Mutating a helical minibinder against a helix-turn-helix protein

The surface covered by the binder in this example is made of short helices and their adjoining loops, with nonpolar side chains lying among charged and polar ones. It belongs to an HTH cro/C1-type domain-containing protein.

The target sequence is: MSKLYERVREARSFTKLTQEALAGELGVTRSAVAQWEMAEGTAPSVENLIGLAKRSGMAFEYLATGRGERTFGPPVSAIAEEPAQYRRLDDQQRVLLSRFDTLAPRQRSGLLDLLLAETKTRRRR

The 72-residue starting binder is: QSHMYYLSKKLTRLGRKALVTGDPEVKEEAGRAYAEYLRVEARGGPPTPEELAEREAYKAEVDADEDEDEDA

This is the structural model for those sequences.
């Protein structure tokens, strides 16, 4: 699951704005936007997340939580070119997604639990 | 399926409503939903009885609204 600061950077890349330009549109300082994009930086308020989602076309739930679809209905900038790089899946990823879709709901939950357990190596080795 | 899934869907519903309407009261409601999501995510563990009661009340409210629209 991606981190909030990574999703904020992704959303700004959808806008094609610099940190300064985005800050101006949201009514915040450039340093605030820079902080949002840092791992140890300040998180945006929900009001700033709503504004960023509206400006970028990124779905608010995805931006705020990392869950759900990246885009939210028809994108605000539907005429804008989609960044091909965020949609590229290699062959292994495509196979994984295809097999995931064929799993029963219980099997899907079990696979997700296994993946989460591997990222928490300190639980019980 | 989980309480965190419920919280994320509630946040999505409120966030989408806030974007569509621009209503400041809905924006505040979305903000409270986001704060709750973050707090519960950081805390971990099962939901409290109060959180479960609120979840069931919210689900019933949403289901009732959707059922009336569909049955009309």
């Amino acid at each position: 699951m991606s981190k909030l600061y990574e999703r904020v950077r992704e959303a700004r890349s959808f806008t094609k704005l610099t940190q300064e330009a985005l800050a101006g549109e949201l009514g915040v300082t450039r340093s605030a936007v820079a902080q949002w994009e840092m791992a140890e930086g300040t998180a945006p308020s929900v009001e700033n997340l709503i504004g960023l989602a509206k400006r970028s076309g990124m779905a608010f739930e995805y931006l705020a939580t990392g869950r759900g679809e990246r885009t939210f209905g028809p994108p605000v900038s539907a005429i804008a070119e989609e960044p091909a790089q965020y949609r590229r899946l290699d062959d292994q990823q495509r196979v994984l997604l295809s097999r995931f879709d064929t799993l029963a709901p219980r099997q899907r939950s079990g696979l997700l639990d296994l993946l989460l357990a591997e990222t928490k190596t300190r639980r019980r080795r | 399926q989980s309480h965190m899934y419920y919280l994320s869907k509630k946040l999505t519903r409120l966030g989408r409503k806030a974007l569509v309407t621009g209503d400041p009261e809905v924006k505040e409601e979305a903000g409270r939903a986001y704060a709750e999501y973050l707090r519960v995510e950081a805390r971990g563990g099962p939901p409290t009885p109060e959180e479960l009661a609120e979840r069931e009340a919210y689900k019933a409210e949403v289901d009732a609204d959707e059922d009336e629209d569909e049955d009309a």

All structures here are models, and every verdict on binding is a prediction drawn from a modeled interface, not a measurement. Each design is compared with its parent, the best design so far. Mutations always refer to the binder. The starting binder has no reliable placement on the target.

Design 1 makes E29N in the binder's second helix, where Glu29 has no assignable contacts. Predicted binding is essentially unchanged. The model still cannot place the binder, and the parent stays.

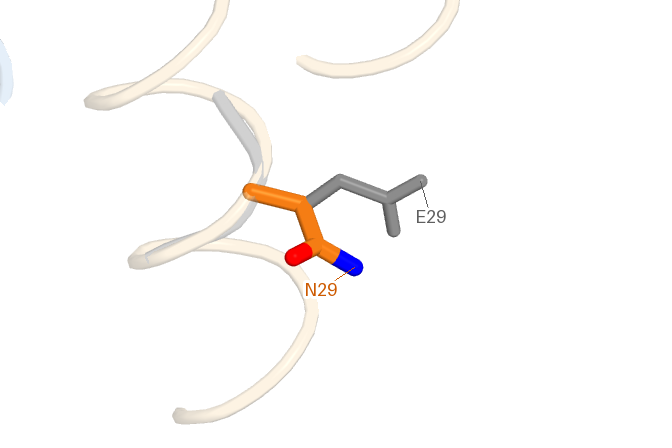
E29N, with no target residue close enough to draw; in the close-ups the old side chain is gray, the new one orange and the target blue. Each close-up shows one of several predicted models, with close polar atoms joined by dashes; the text follows the consensus of the predictions, so the two can differ.

Design 2 makes K9R+L19D in the first helix, again at residues with no known partners. Predicted binding is stronger, and this becomes the parent. The binder now has a defined position, with Asp19 resting against the target's Ile50 and Lys54 and forming a salt bridge to the lysine. Arg9 makes no consistent contact. The charge pair may help to fix the binder in place, although the two mutations are not tested separately.

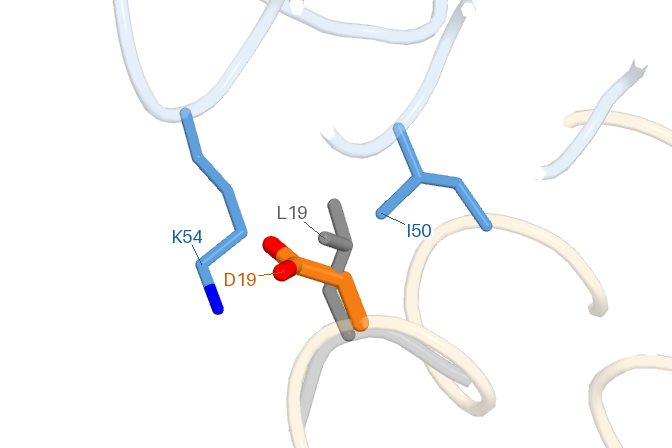
L19D beside target Ile50 and Lys54.

Design 3 makes D65G in the third helix, where Asp65 has no lasting contact with the target. The mutation is predicted to impair binding and is dropped. The binder's placement becomes uncertain again. No lost contact accounts for this, though glycine may destabilize the helix.

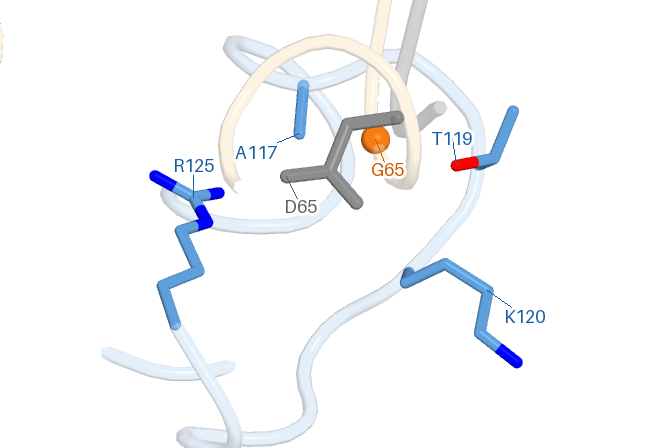
D65G overlaid on the parent's pose, near target Ala117, Thr119, Lys120 and Arg125.

Design 4 makes G15A in the first helix, where Gly15 only grazes the target's Ile50 and Phe60. Predicted binding is much stronger, and the mutation is kept. Ala15 packs against both residues, and the binder shifts. Its Ser8 gains a hydrogen bond to target Thr65, while its Tyr34 loses contact with target Ser45 and a hydrogen bond to the Pro44 backbone. The added methyl group probably fills a small nonpolar gap, and alanine also favors a helix more than glycine does.

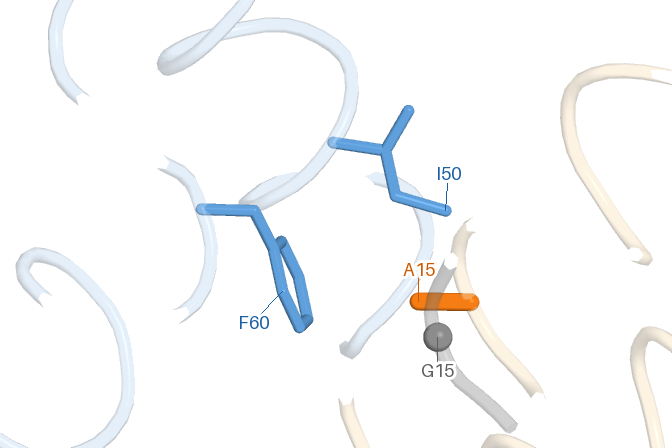
G15A beside target Ile50 and Phe60.

Design 5 makes D71A in the binder's tail, where Asp71 has no regular partner. The prediction is about level, so the parent stays. Although the binder moves, Ala71 likewise finds nothing to hold.

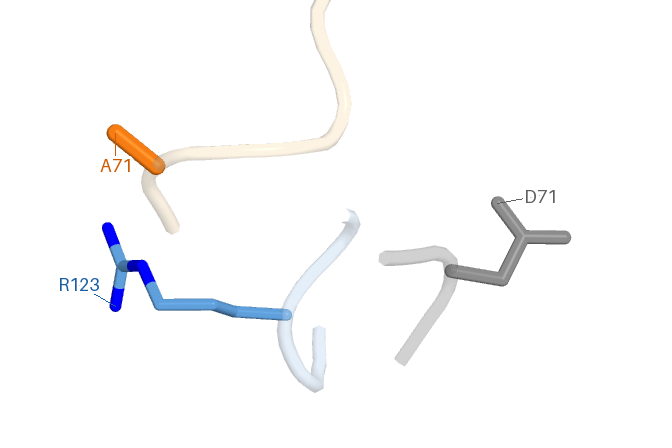
D71A near target Arg123.

Design 6 makes D19V, replacing the aspartate that touches target Ile50 and pairs with Lys54. It is a poorer predicted binder and is discarded. Val19 keeps the Ile50 contact but loses Lys54. In the shifted complex, binder Tyr34 gains a hydrogen bond to the backbone of target Ala64, which apparently does not make up for the salt bridge.

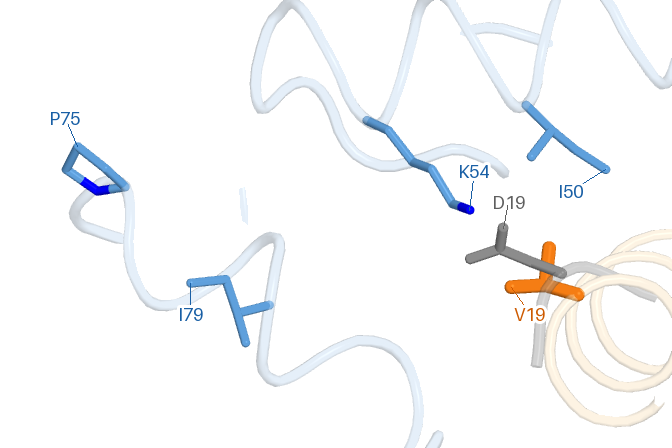
D19V with target Ile50, Lys54, Pro75 and Ile79.

Design 7 makes D19L+A35D, changing the same aspartate along with Ala35, a second-helix residue with no steady partner. It comes out behind in the prediction and is not kept. The binder shifts, and Leu19 lies against both Ile50 and Lys54 without a salt bridge, while Asp35 stays unengaged. Asp35 could contribute, but the result agrees with design 6 in suggesting that nonpolar contact is no substitute for the charge.

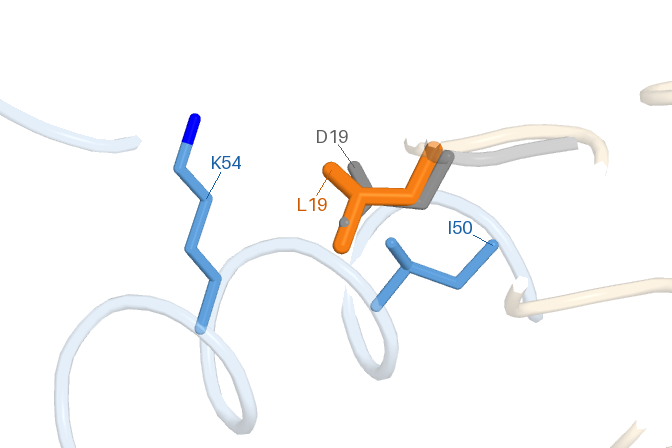
D19L beside target Ile50 and Lys54.

Design 8 makes S8D in the first helix. Ser8 hydrogen-bonds to the target's Glu61 and Thr65 and nestles against the threonine. Predicted binding is much weaker, and the serine stays. The mutant cannot be placed reliably. Aspartate lacks serine's hydrogen-bond donor and would bring a negative charge next to Glu61, so repulsion is a likely cause.

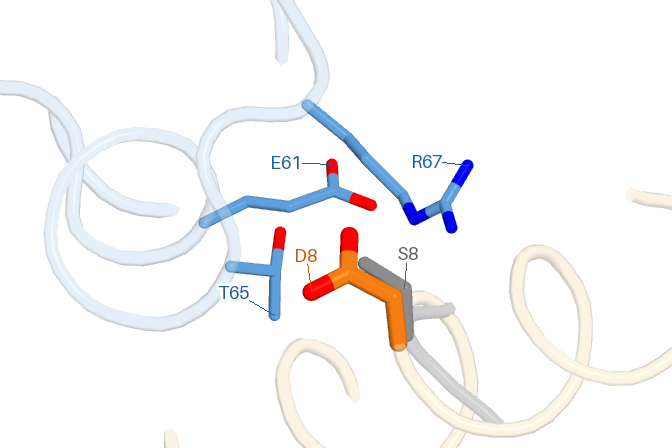
S8D overlaid on the parent's pose, with target Glu61, Thr65 and Arg67.

Design 9 makes G31N in the second helix, where Gly31 just brushes target Val46. The mutation is predicted to improve binding and is carried forward. Asn31 packs against Val46 and hydrogen-bonds to its backbone. As the binder shifts, its Tyr34 also gains a hydrogen bond to the backbone of target Ala64. Backbone groups near the start of a helix, where Val46 lies, often lack partners, and a short amide side chain is probably well suited to supply one.

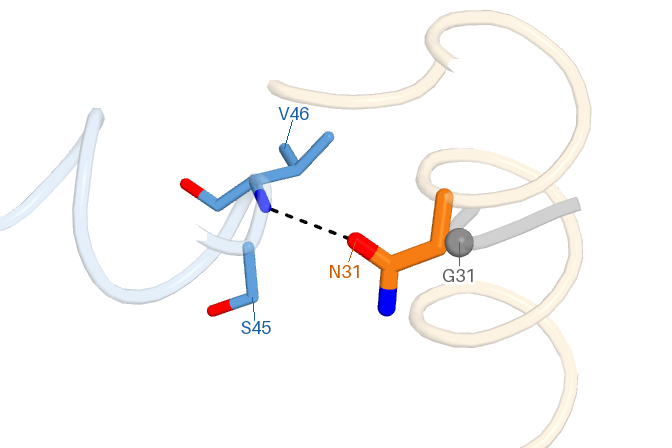
G31N beside target Ser45 and Val46.

Design 10 makes R16T in the first helix, where Arg16 holds no persistent contact. Predicted binding hardly changes, and the parent is retained. The binder moves, and Thr16 grazes target Leu112, a contact that seems too slight to matter.

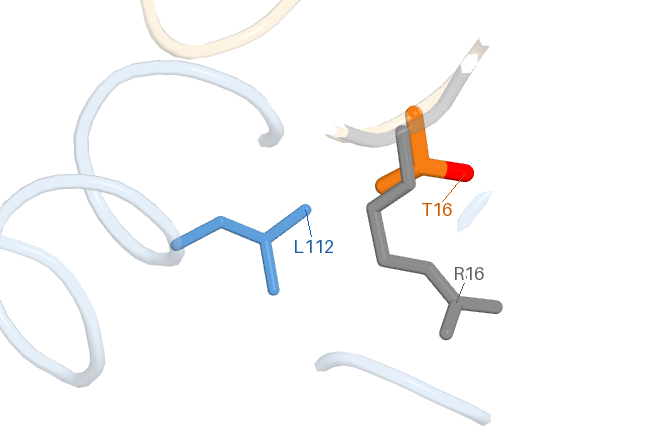
R16T near target Leu112.

Design 11 makes Y37T in the second helix. Tyr37 lies against target Thr65 and hydrogen-bonds to that residue's backbone and to Arg67. Predicted binding is greatly reduced, so the tyrosine stays. Thr37 keeps none of these contacts. Binder Ala30 also lets go of target Val46, and binder Tyr34 loses its packing and hydrogen bond with target Ala64. Threonine has a hydroxyl but lacks the ring's reach and surface, and its introduction appears to loosen the helix's hold more widely.

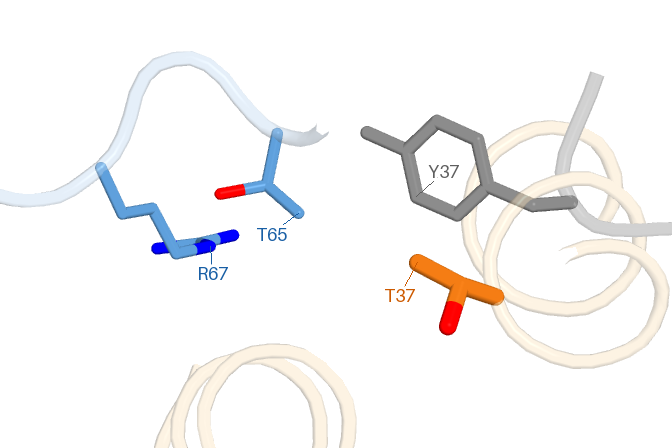
Y37T with target Thr65 and Arg67.

Design 12 makes A15S+Y37K, changing both the alanine that meets target Ile50 and Phe60 and the tyrosine that meets Thr65 and Arg67. It comes out far behind in the prediction and is set aside. No dependable complex emerges. Serine would put a polar group on a nonpolar patch, and lysine would put a positive charge near Arg67, so either or both may be responsible.

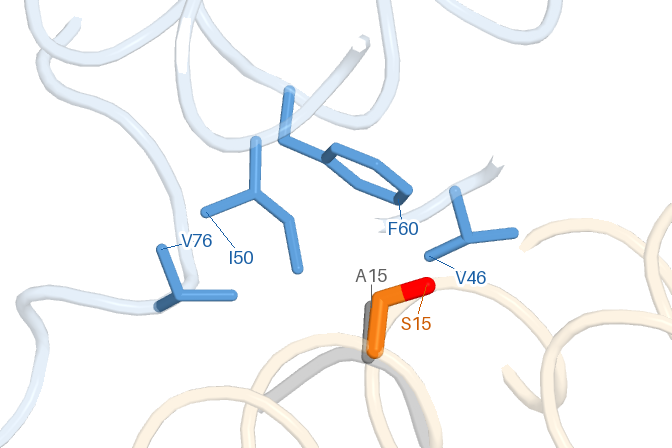
A15S overlaid on the parent's pose, with target Val46, Ile50, Phe60 and Val76.

Design 13 makes D19P+A72L. Asp19 still touches target Ile50 and pairs with Lys54, while the terminal Ala72 has no steady partner. Predicted binding is weaker, and neither mutation is kept. The binder shifts, and neither new residue engages the target. The effects are not separated, but the salt bridge is again missing, and proline may also distort the first helix.

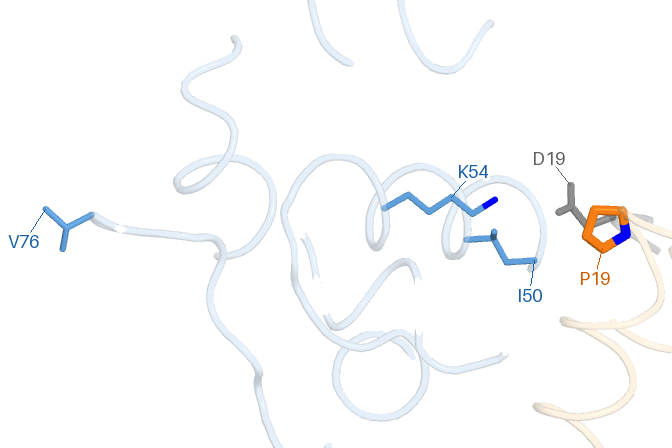
D19P with target Ile50, Lys54 and Val76.

Design 14 makes A15I, at the alanine that sits against target Ile50 and Phe60. It is a far poorer predicted binder and is dropped. The model no longer settles on a placement. Isoleucine is nonpolar like the patch, but its branched side chain is probably too bulky. Taken with design 4, this suggests room for a methyl group and little more.

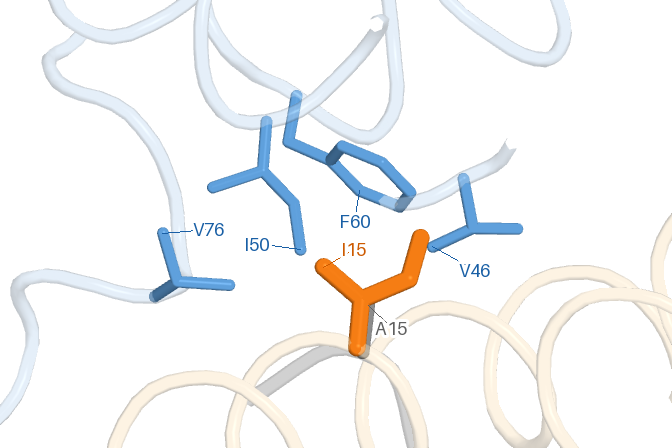
A15I overlaid on the parent's pose, with target Val46, Ile50, Phe60 and Val76.

Design 15 makes E29N+D71A, removing two negative charges that have no stable target contacts. Predicted binding is about the same, and the parent stays. The new residues are equally unengaged. Binder Ala15 loses its contact with target Ile50, at no evident cost.

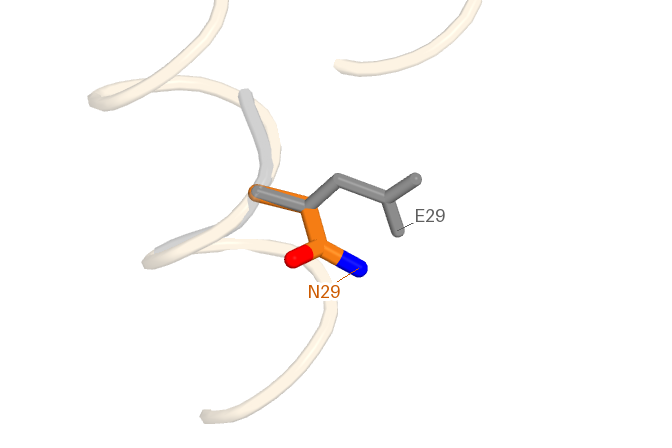
E29N, with no target residue close enough to draw.

Design 16 makes A72K, at the unpartnered end of the tail. The prediction is essentially unchanged, as is the parent. Lys72 finds no consistent contact, so its charge presumably has little influence on the interface.

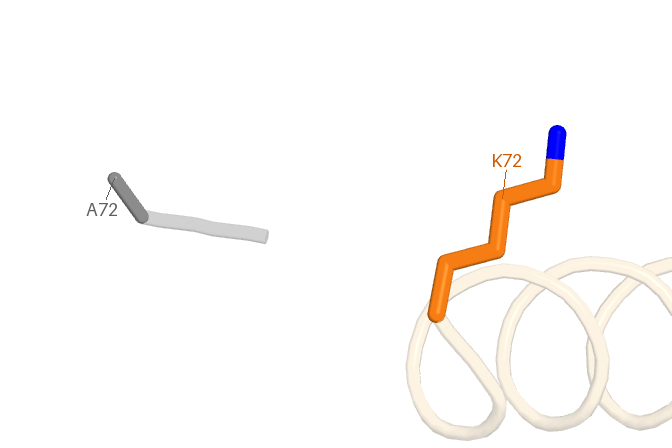
A72K, with no target residue within drawing range.

Design 17 makes E28R+Y34W in the second helix. Glu28 has no regular partner, while Tyr34 packs against target Val46, Leu49 and Ala64 and hydrogen-bonds to the Ala64 backbone. Predicted binding is improved, and this becomes the parent. Trp34 keeps that packing, extends it to target Leu4, and hydrogen-bonds to the Pro44 backbone instead. Arg28 makes no lasting contact. The larger ring plausibly fills the nonpolar pocket better, although the gain belongs to the pair of mutations.

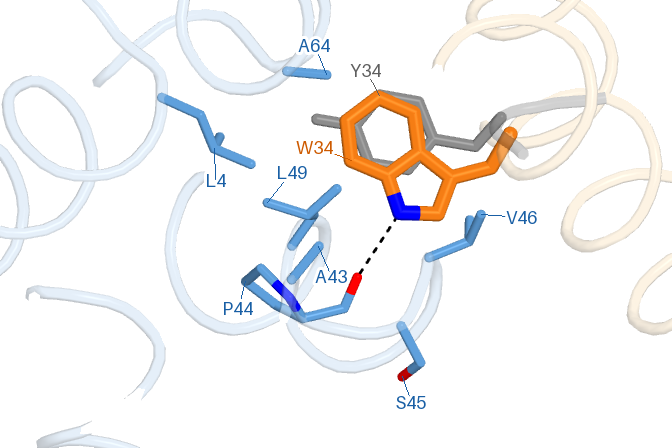
Y34W among target Leu4, Ala43, Pro44, Ser45, Val46, Leu49 and Ala64.

Design 18 makes Q1M+A30Y. Gln1, at the amino terminus, has no steady partner, whereas Ala30 rests against target Val46. Predicted binding is much weaker, and the parent stays. The binder again lacks a reliable placement. A tyrosine may not fit where alanine already meets the target, though an effect of Met1 is not excluded.

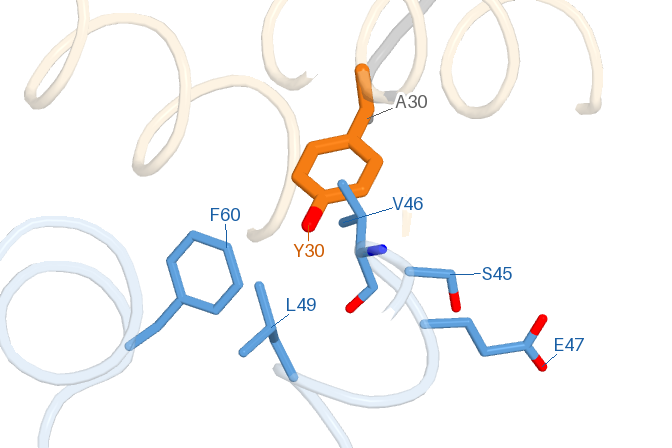
A30Y overlaid on the parent's pose, with target Ser45, Val46, Glu47, Leu49 and Phe60.

The best overall is design 17, which carries K9R+G15A+L19D+E28R+G31N+Y34W. It is a far better predicted binder than the start, and its interface is modeled with confidence.

Its sequence is: QSHMYYLSRKLTRLARKADVTGDPEVKREANRAWAEYLRVEARGGPPTPEELAEREAYKAEVDADEDEDEDA

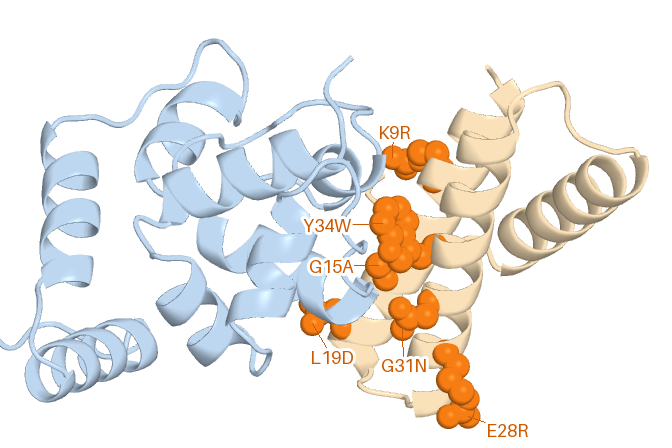
The final complex, with the target pale blue, the binder pale orange and the side chains that differ from the start shown as orange spheres.

The predictions favor a binder that covers this target's nonpolar patch with two helices and meets the polar groups around it. On the first helix, binder Leu11, Thr12 and Ala15 lie against target Phe60, and position 15 does best with alanine, ahead of both glycine and isoleucine. Position 19 favors aspartate, facing target Lys54. Position 8 favors serine's small hydroxyl, which bonds to target Glu61 and Thr65. Binder Arg9 also pairs with Glu61 in the final model, though its separate value is untested.

On the second helix, the predictions favor asparagine at 31 for the backbone of target Val46, a large aromatic at 34 for the pocket of Leu4, Val46, Leu49 and Ala64, and tyrosine at 37 to reach Thr65 and Arg67. Position 30 is probably best kept small. Mutations at 16, 29 and the tail make little predicted difference on their own. The changes to avoid are added bulk at close contacts, a negative charge beside target Glu61, loss of the charge opposite Lys54, loss of the tyrosine at 37, and glycine at the binder's helical position 65.